# Refining a nanobody against a shikimate kinase

The target is shikimate kinase from Cytophagales, an enzyme of the pathway that supplies aromatic amino acids. The site is a mostly helical surface where acidic side chains lie beside aromatic and aliphatic ones.

Target sequence: MEFSRLIYLIGLPGSGKSSVGKVLSSKLDCDFIDLDEWIEKNEKTSIKEIFAVKGENYFRDLETHALEILSDKFVTGTVISTGGGTPCYNDNIRLLKSTGLLVYLKTDIDVLVKRIESNLTEKDNRPLFNAVDIESKYKALLRDRSSYYENAHLIVDTGRLTEIEIADLILSEIRQ

Starting nanobody: EVQLVESGGGLVQAGGSLRLSCVASGINSNFNGAAWYRQPPGNERDWVATILKESLFYADSVKGRFTVSRDNAKNTLYLQMNSLEPEDTATYYCWDRSRRIWGQGTLVTVSS

A model of the two together, with the target as the first chain:
């Protein structure tokens, strides 16, 4: 197999990129990186604070450069979970597709809404969606981003699959 | 014509320090997105450090030992290298991301 490179997971916020990514990296016996956490560690502050203080364009430049660093360094495989916007800016989709296997975790909006609604305690630790219409926010995000997500090498309808089942599906595609 | 010229390399004993400079000629004064790379003898070029606007990035192997900085008034990018180890032996290259150009390199040799 020619995949001694990277596996990138993309998709809407809440689609399970990090949880699936951790399971997948464990099954591959390779490293796992959450791109947003990597950036936050380097900047010693949250992405929310970066947006508020330095702006979105600054963050998108950091995001692109983080991808350049991470894609340039790997001899062995690593699984990277990305932010929901990662493939949509600075022609990052081209970098992702040229340096690794790009996997879209396609999760129906009604599932994503239920995840947010059912987990009130964790929502208190995150910026609330102004919860007038969580579904409307997801629909707008998908409308703006779906063309980027659908450009992935592999599209996985997460449906009713567990993280383990999703990771096994991805593994079966890699090994073909 | 735009050129990047590195200097400051040389032979140093393990535990020592060097400061590399990279001077940009013939264009605006801002290193807005610039990096240091190194190529160990017989090996591929590895990323070392980046300065991007106000953000600094370091390879894990050099964190705490190397510092990247810039002086835009002098069109100069710096790499301060402390606590040098024999594994740091390499030709060091300056990369200007916005101009997409490389310098010619400066050799650093760290003896044990």
């Amino acid at each position: 197999m020619e995949f001694s490179r990277l596996i990138y997971l993309i998709g809407l916020p809440g689609s399970g990129k990090s949880s699936v990514g951790k399971v997948l990296s464990s099954k591959l016996d390779c490293d796992f990186i959450d791109l947003d956490e990597w950036i936050e560690k380097n900047e010693k502050t949250s992405i929310k604070e970066i947006f508020a203080v330095k702006g979105e364009n600054y963050f998108r430049d950091l995001e692109t450069h983080a991808l350049e660093i991470l894609s340039d360094k790997f001899v062995t495989g690593t699984v990277i979970s990305t932010g929901g916007g990662t493939p949509c800016y600075n022609d990052n989709i081209r970098l992702l597709k040229s340096t690794g296997l790009l996997v879209y975790l396609k999760t129906d909006i009604d599932v994503l809404v239920k995840r947010i609604e059912s987990n009130l305690t964790e929502k208190d630790n995150r910026p609330l969606f102004n919860a007038v219409d969580i579904e409307s926010k997801y629909k707008a995000l998908l409308r703006d981003r779906s063309s980027y997500y659908e450009n992935a090498h592999l599209i996985v309808d997460t449906g009713r699959l567990t993280e383990i089942e999703i990771a096994d599906l991805i593994l079966s595609e890699i090994r073909q | 014509e735009v050129q990047l010229v590195e200097s400051g390399g040389g032979l140093v004993q393990a535990g020592g320090s060097l400061r590399l400079s990279c001077v940009a000629s013939g264009i605006n004064s801002n290193f807005n997105g610039a990096a240091w790379y190194r190529q160990p003898p017989g090996n591929e070029r590895d990323w070392v450090a980046t300065i991007l606007k106000e953000s600094l990035f370091y390879a894990d192997s050099v964190k705490g030992r190397f510092t990247v900085s810039r002086d835009n008034a002098k069109n100069t990018l710096y790499l301060q290298m402390n606590s040098l180890e024999p594994e740091d032996t390499a030709t060091y290259y300056c990369w200007d991301r916005s101009r997409r150009i490389w310098g010619q390199g400066t050799l650093v040799t760290v003896s044990s």

Residues are numbered sequentially along each chain, not by an antibody scheme. The structures are computer models, and every effect on binding is predicted from them, not measured.

At the start, the nanobody's CDR2 loop makes most of the contacts, reaching target residues that include Tyr58, Asp61, Leu62 and His65. Framework Trp47 rests on the target's Ile69, and CDR3 Arg97 pairs with its Glu68. Each trial modifies the best nanobody so far, called the parent.

## Trial 1: Ser55 to Lys and Phe57 to Thr

Predicted affinity falls sharply with these CDR2 substitutions. In the parent, Ser55 hydrogen-bonds to the target's Glu43 and Tyr58, while Phe57 lies against Trp38, Asn42, Leu62, His65 and Ile69. The variant cannot be placed reliably. Threonine may be too small to replace the ring, although the long lysine could also be responsible.

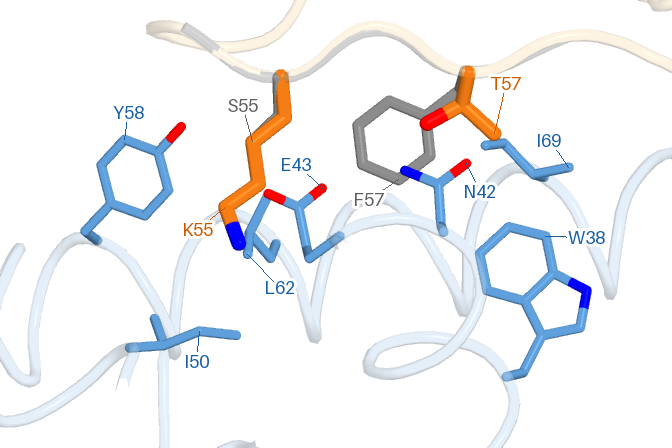
Ser55 to Lys and Phe57 to Thr overlaid on the parent's pose near target Trp38, Glu43 and Tyr58, with old side chains gray, new ones orange and target residues blue. These views use one predicted model apiece and draw its polar contacts as dashes; the discussion ignores those that don't recur across predictions.

## Trial 2: Leu52 to Val

The modelled interaction gets much weaker. Leu52, in CDR2, touches the target's Asp61 and His65, and with valine no dependable pose emerges. A shorter side chain that branches close to the backbone may fit this parent poorly.

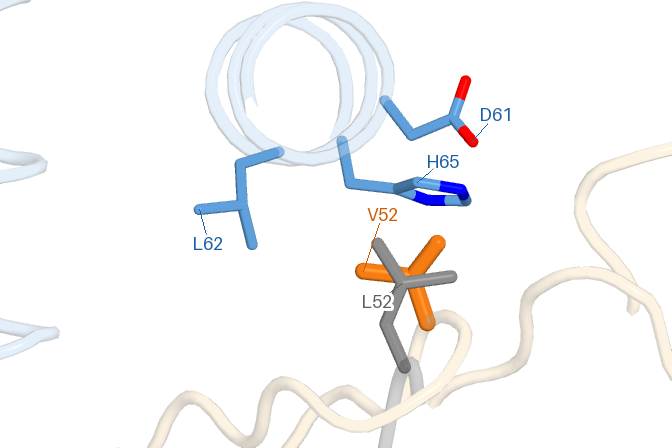
Leu52 to Val beside target Asp61, Leu62 and His65.

## Trial 3: Ser55 to Trp and Phe57 to His

This pair ranks far worse, and its position on the target is uncertain. Tryptophan puts a bulky ring where serine bonded to the target's Glu43 and Tyr58. Histidine offers a more polar ring than phenylalanine to Leu62 and Ile69. Either could disturb the fit.

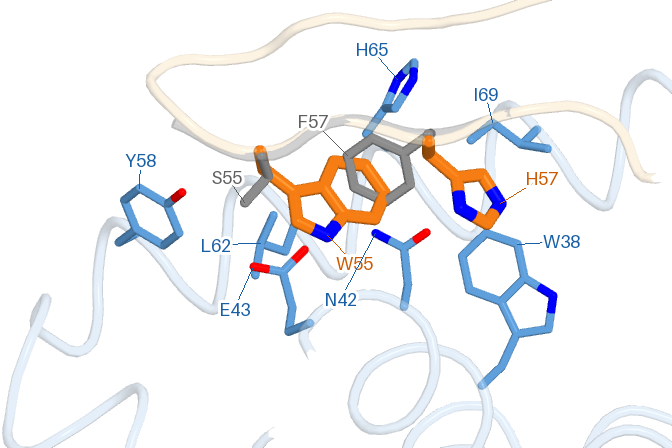
Ser55 to Trp and Phe57 to His overlaid on the parent's pose, near target Glu43, Tyr58 and Leu62.

## Trial 4: Lys53 to Met and Ala59 to Gly

The predicted effect is strongly negative. Lys53 lies along the target's Tyr58 and forms a salt bridge with Asp61, while Ala59 has no lasting contact. Methionine removes the charge and glycine may loosen CDR2, but with no trustworthy pose the cause stays open.

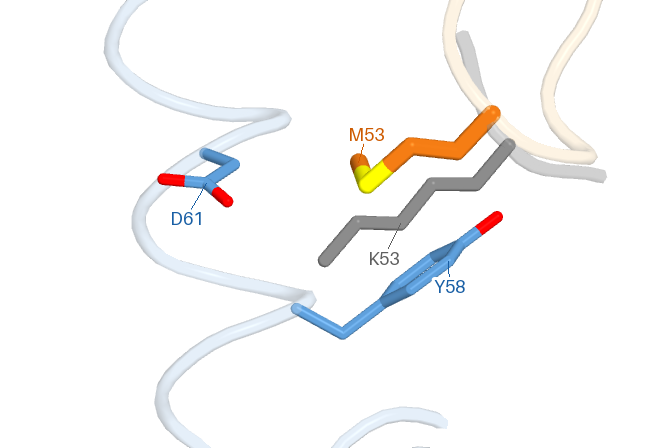
Lys53 to Met with target Tyr58 and Asp61.

## Trial 5: Phe57 to Leu and Arg97 to Asn

Predicted affinity is much lower. Leucine lacks the flat face that Phe57 presents to the target, and neutral asparagine cannot reproduce the salt bridge from Arg97 to the target's Glu68. The model finds no convincing arrangement, and the two effects cannot be separated.

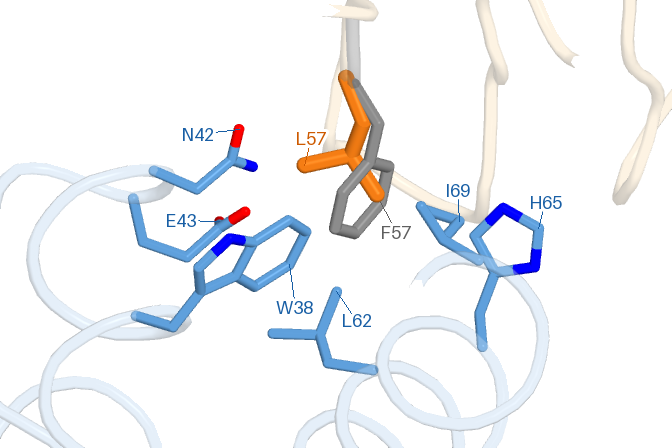
Phe57 to Leu overlaid on the parent's pose, near target Trp38, Leu62, His65 and Ile69.

## Trial 6: Leu52 to Ser and Leu56 to Tyr

Predicted affinity is about unchanged, so the parent stays. The nanobody shifts on the target. Ser52 still touches the target's Asp61 but not His65, and Tyr56 lacks the backbone hydrogen bond that Leu56 made to Asn42. Lys53 also loses its salt bridge. The contacts do not explain why these losses cost so little.

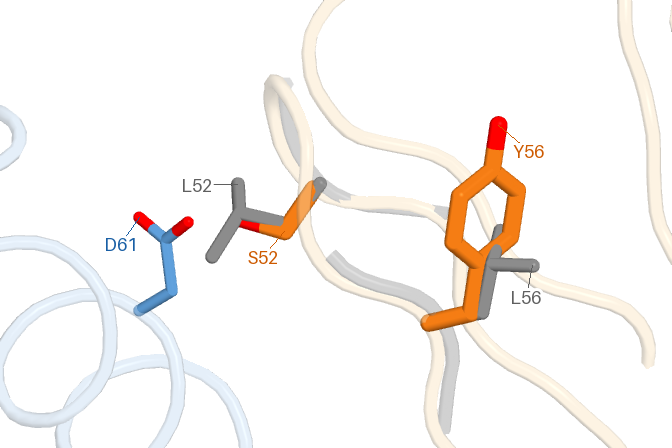
Leu52 to Ser and Leu56 to Tyr with target Asp61, the parent overlaid on the new pose.

## Trial 7: Leu52 to Ile

The variant ranks far worse. Isoleucine matches leucine in size, yet the fit against the target's Asp61 and His65 gives way to an unreliable pose. Valine and isoleucine both branch next to the backbone and serine does not, which suggests that this parent is sensitive to shape here.

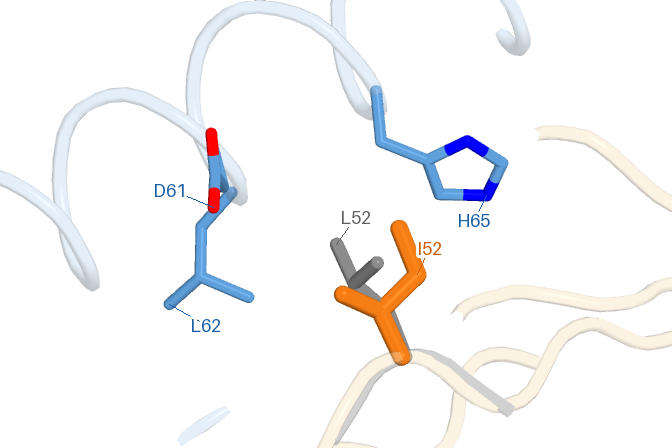
Leu52 to Ile beside target Asp61, Leu62 and His65.

## Trial 8: Ser55 to Tyr

Tyrosine makes the modelled interaction much weaker, and the binding pose becomes doubtful. It retains a hydroxyl but holds it much farther out than the serine that bonded to the target's Glu43 and Tyr58. Crowding would fit this result and the earlier lysine and tryptophan variants.

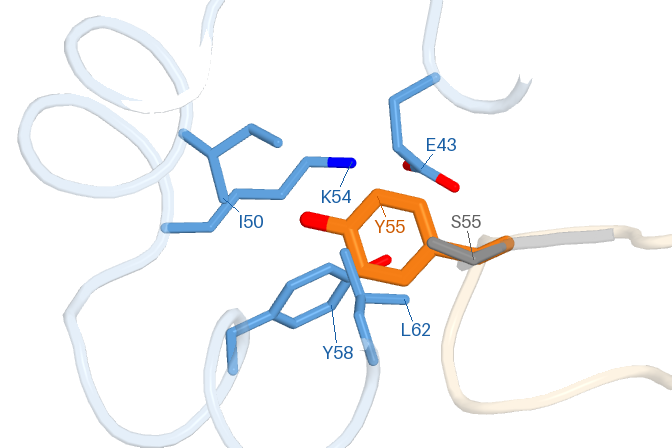
Ser55 to Tyr overlaid on the parent's pose, near target Glu43, Ile50 and Tyr58.

## Trial 9: Lys53 to Leu and Arg97 to Pro

Predicted affinity drops steeply. The substitutions remove the positive charges facing the target's Asp61 and Glu68, and proline also constrains the CDR3 backbone. Any of this might account for the lack of a settled pose.

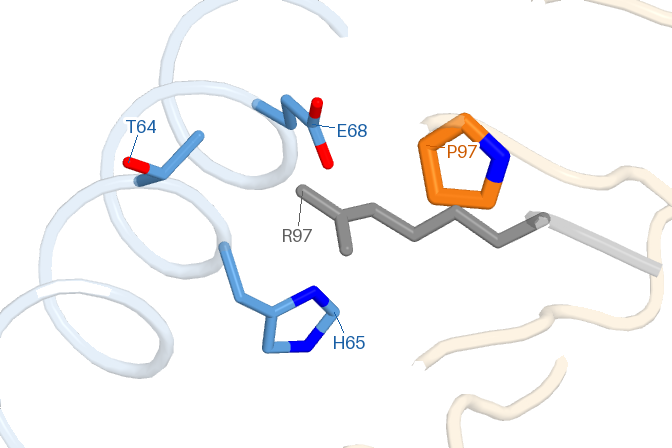
Arg97 to Pro beside target Thr64, His65 and Glu68.

## Trial 10: Lys53 to Arg

Predicted affinity is much higher, and this variant becomes the parent. Arg53 keeps the salt bridge to the target's Asp61 and trades contact with Tyr58 for a hydrogen bond to Asn90. Its broad guanidinium group can serve several partners at once, which probably suits this spot.

Elsewhere, Arg97 gains a hydrogen bond to the target's Asn92, and the backbone of Ser98 bonds to the target's Arg94. Thr50 loses its packing against His65 but keeps its hydrogen bond there.

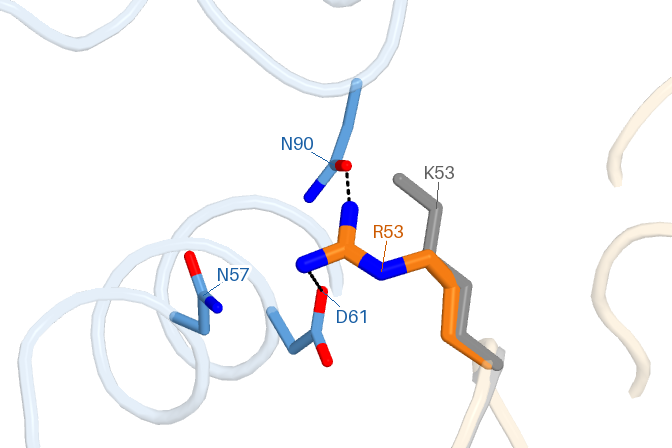
Lys53 to Arg with target Asn57, Asp61 and Asn90, the previous parent overlaid on the new pose.

## Trial 11: Phe57 to Leu

The predicted effect is large and negative. In this parent, Phe57 sits against the target's Tyr58, Asp61, Leu62 and His65. Leucine keeps these neighbours except Asp61, while the hydrogen bonds from Thr50 to His65 and from Ser98 to Arg94 disappear. The ring seems to help seat the wider interface in a way leucine cannot.

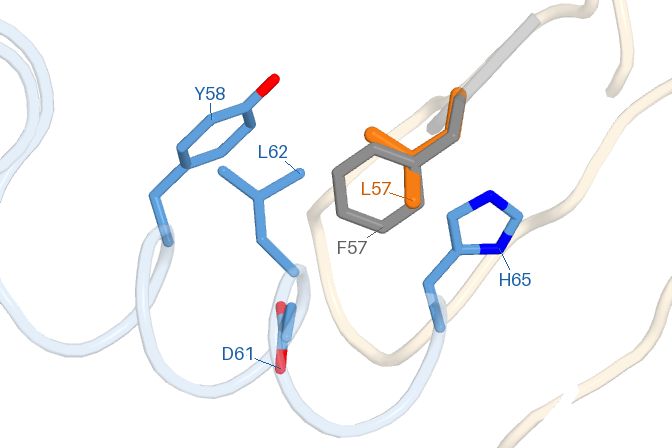
Phe57 to Leu among target Tyr58, Asp61, Leu62 and His65.

## Trial 12: Leu52 to Asp and Arg97 to Lys

Together these rank far worse and yield no reliable pose. Leu52 now touches the target's Asp61 and Thr64, so aspartate would put like charges close together. Lysine could still pair with the target's Glu68, but might not keep Arg97's hydrogen bonds to Asn92 and the Asn90 backbone.

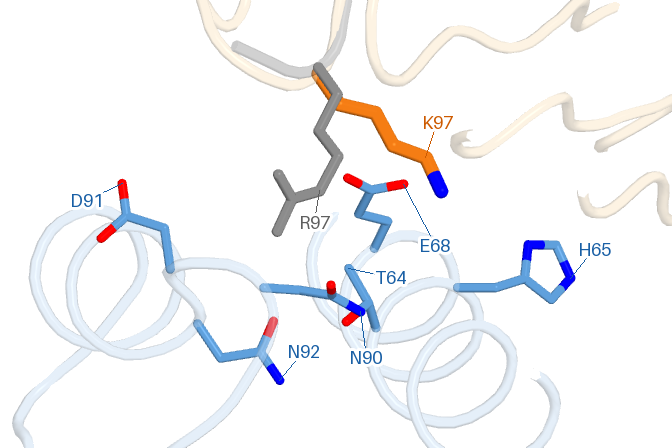
Arg97 to Lys overlaid on the parent's pose, near target Glu68, Asn90 and Asn92.

## Trial 13: Arg53 to Phe and Phe57 to Tyr

The modelled interaction gets far weaker. Phenylalanine cannot make Arg53's bonds to the target's Asp61 and Asn90, and tyrosine adds a hydroxyl to a closely surrounded ring. The pose is uncertain, and tyrosine cannot be judged separately.

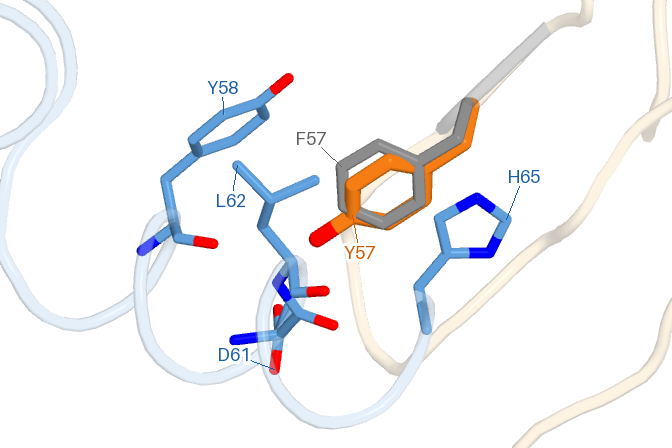
Phe57 to Tyr overlaid on the parent's pose, among target Tyr58, Asp61, Leu62 and His65.

## Trial 14: Asn32 to Tyr and Leu52 to Val

Predicted affinity rises, and both substitutions carry forward. Position 32, in CDR1, has no persistent target contact before or after, and Val52 touches the target's Asp61 and Thr64 as leucine did. Thr50 regains its packing against His65, while Arg53 settles against Asp61 and bonds to the backbone of the target's Asn57.

Valine alone ranked far worse in the starting design. Arg53, Tyr32 or both may provide a setting that suits it, so neither new substitution can take sole credit.

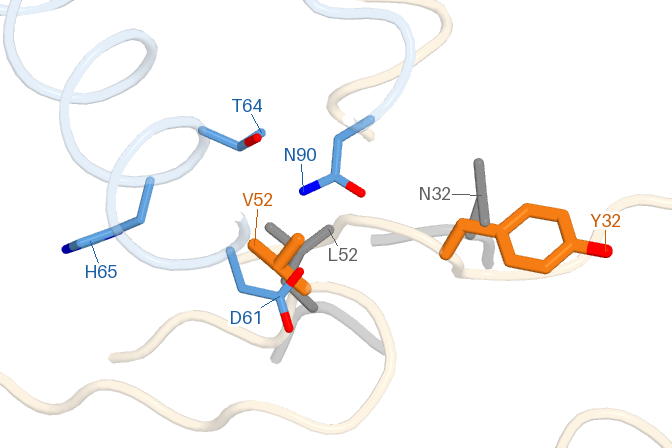
Asn32 to Tyr and Leu52 to Val, with target Asp61, Thr64, His65 and Asn90.

## Trial 15: Phe57 to Leu and Arg97 to Ser

Predicted affinity is far lower, with no credible pose. Phe57 still lies among the target's Tyr58, Asp61, Leu62 and His65 in this parent, whereas Arg97 merely rests against Glu68. Trial 11 makes the lost ring a likely cause, though the short serine may contribute.

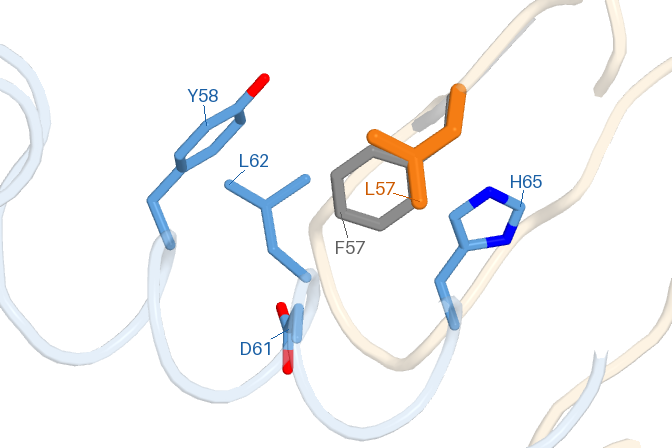
Phe57 to Leu beside target Tyr58, Asp61, Leu62 and His65.

## Trial 16: Arg97 to Gln and Arg99 to Ala

This CDR3 pair ranks better and is kept. Gln97 rests against the target's Glu68 as arginine did, and position 99 makes no stable contact in either form. Ser98 gains another hydrogen bond to the target's Arg94. Less positive charge on the loop may ease its approach to that arginine, but neither substitution is tested alone.

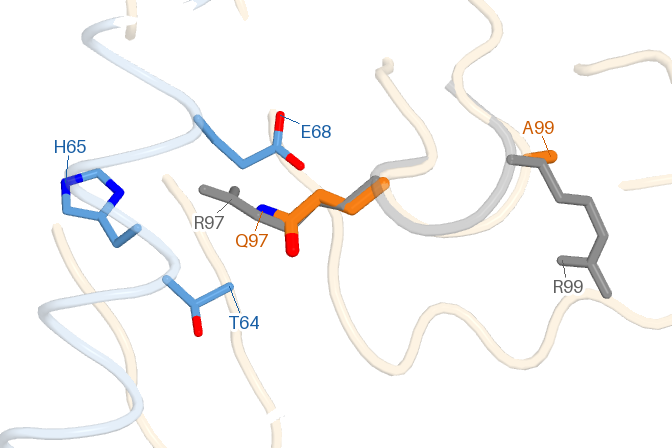
Arg97 to Gln and Arg99 to Ala, with target Thr64, His65 and Glu68.

## The resulting design

The best design comes from trial 16 and carries Tyr32, Val52, Arg53, Gln97 and Ala99. Its predicted affinity is far higher than the starting nanobody's, and its interface is modelled with confidence.

Final nanobody: EVQLVESGGGLVQAGGSLRLSCVASGINSNFYGAAWYRQPPGNERDWVATIVRESLFYADSVKGRFTVSRDNAKNTLYLQMNSLEPEDTATYYCWDQSARIWGQGTLVTVSS

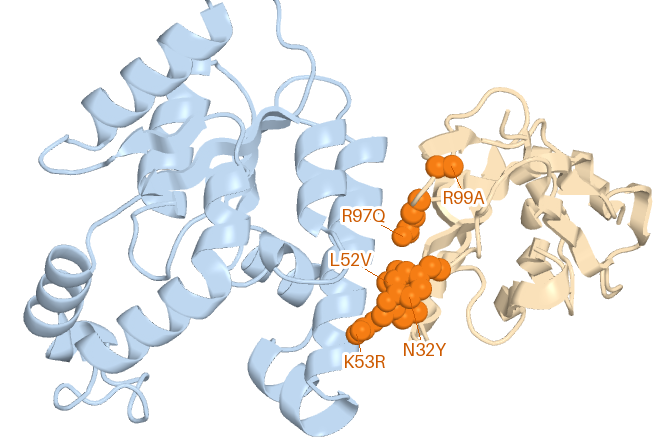
The final complex, with the target pale blue, the nanobody pale orange and side chains that differ from the start as orange spheres.

## What this target wants from a binder

The predictions favor a CDR2 fitted around the target's Asp61. Arginine at binder position 53 has the clearest support, pairing with Asp61 while reaching Asn57 and Asn90. Phenylalanine is preferred at 57, against the target's Tyr58, Leu62 and His65. Position 55 appears to need a small polar side chain, with serine bonding to Asp61 in the final model. Position 52 depends on context, and valine serves well alongside Arg53 and Tyr32.

Around this core, the binder's Trp47 and Thr50 meet the target's His65, and Trp47 also covers Ile69. The target's acids find partners: binder Arg45 for Asp72, and binder Trp95 and Arg100 for Glu68. Binder Ser98 bonds to the target's Arg94, and in this setting positions 97 and 99 need no charge.

The models argue against large residues at 55 and against giving up the ring at 57. With less certainty, since these were only tried in pairs, they also disfavor hydrophobic residues at 53 and an acid at 52.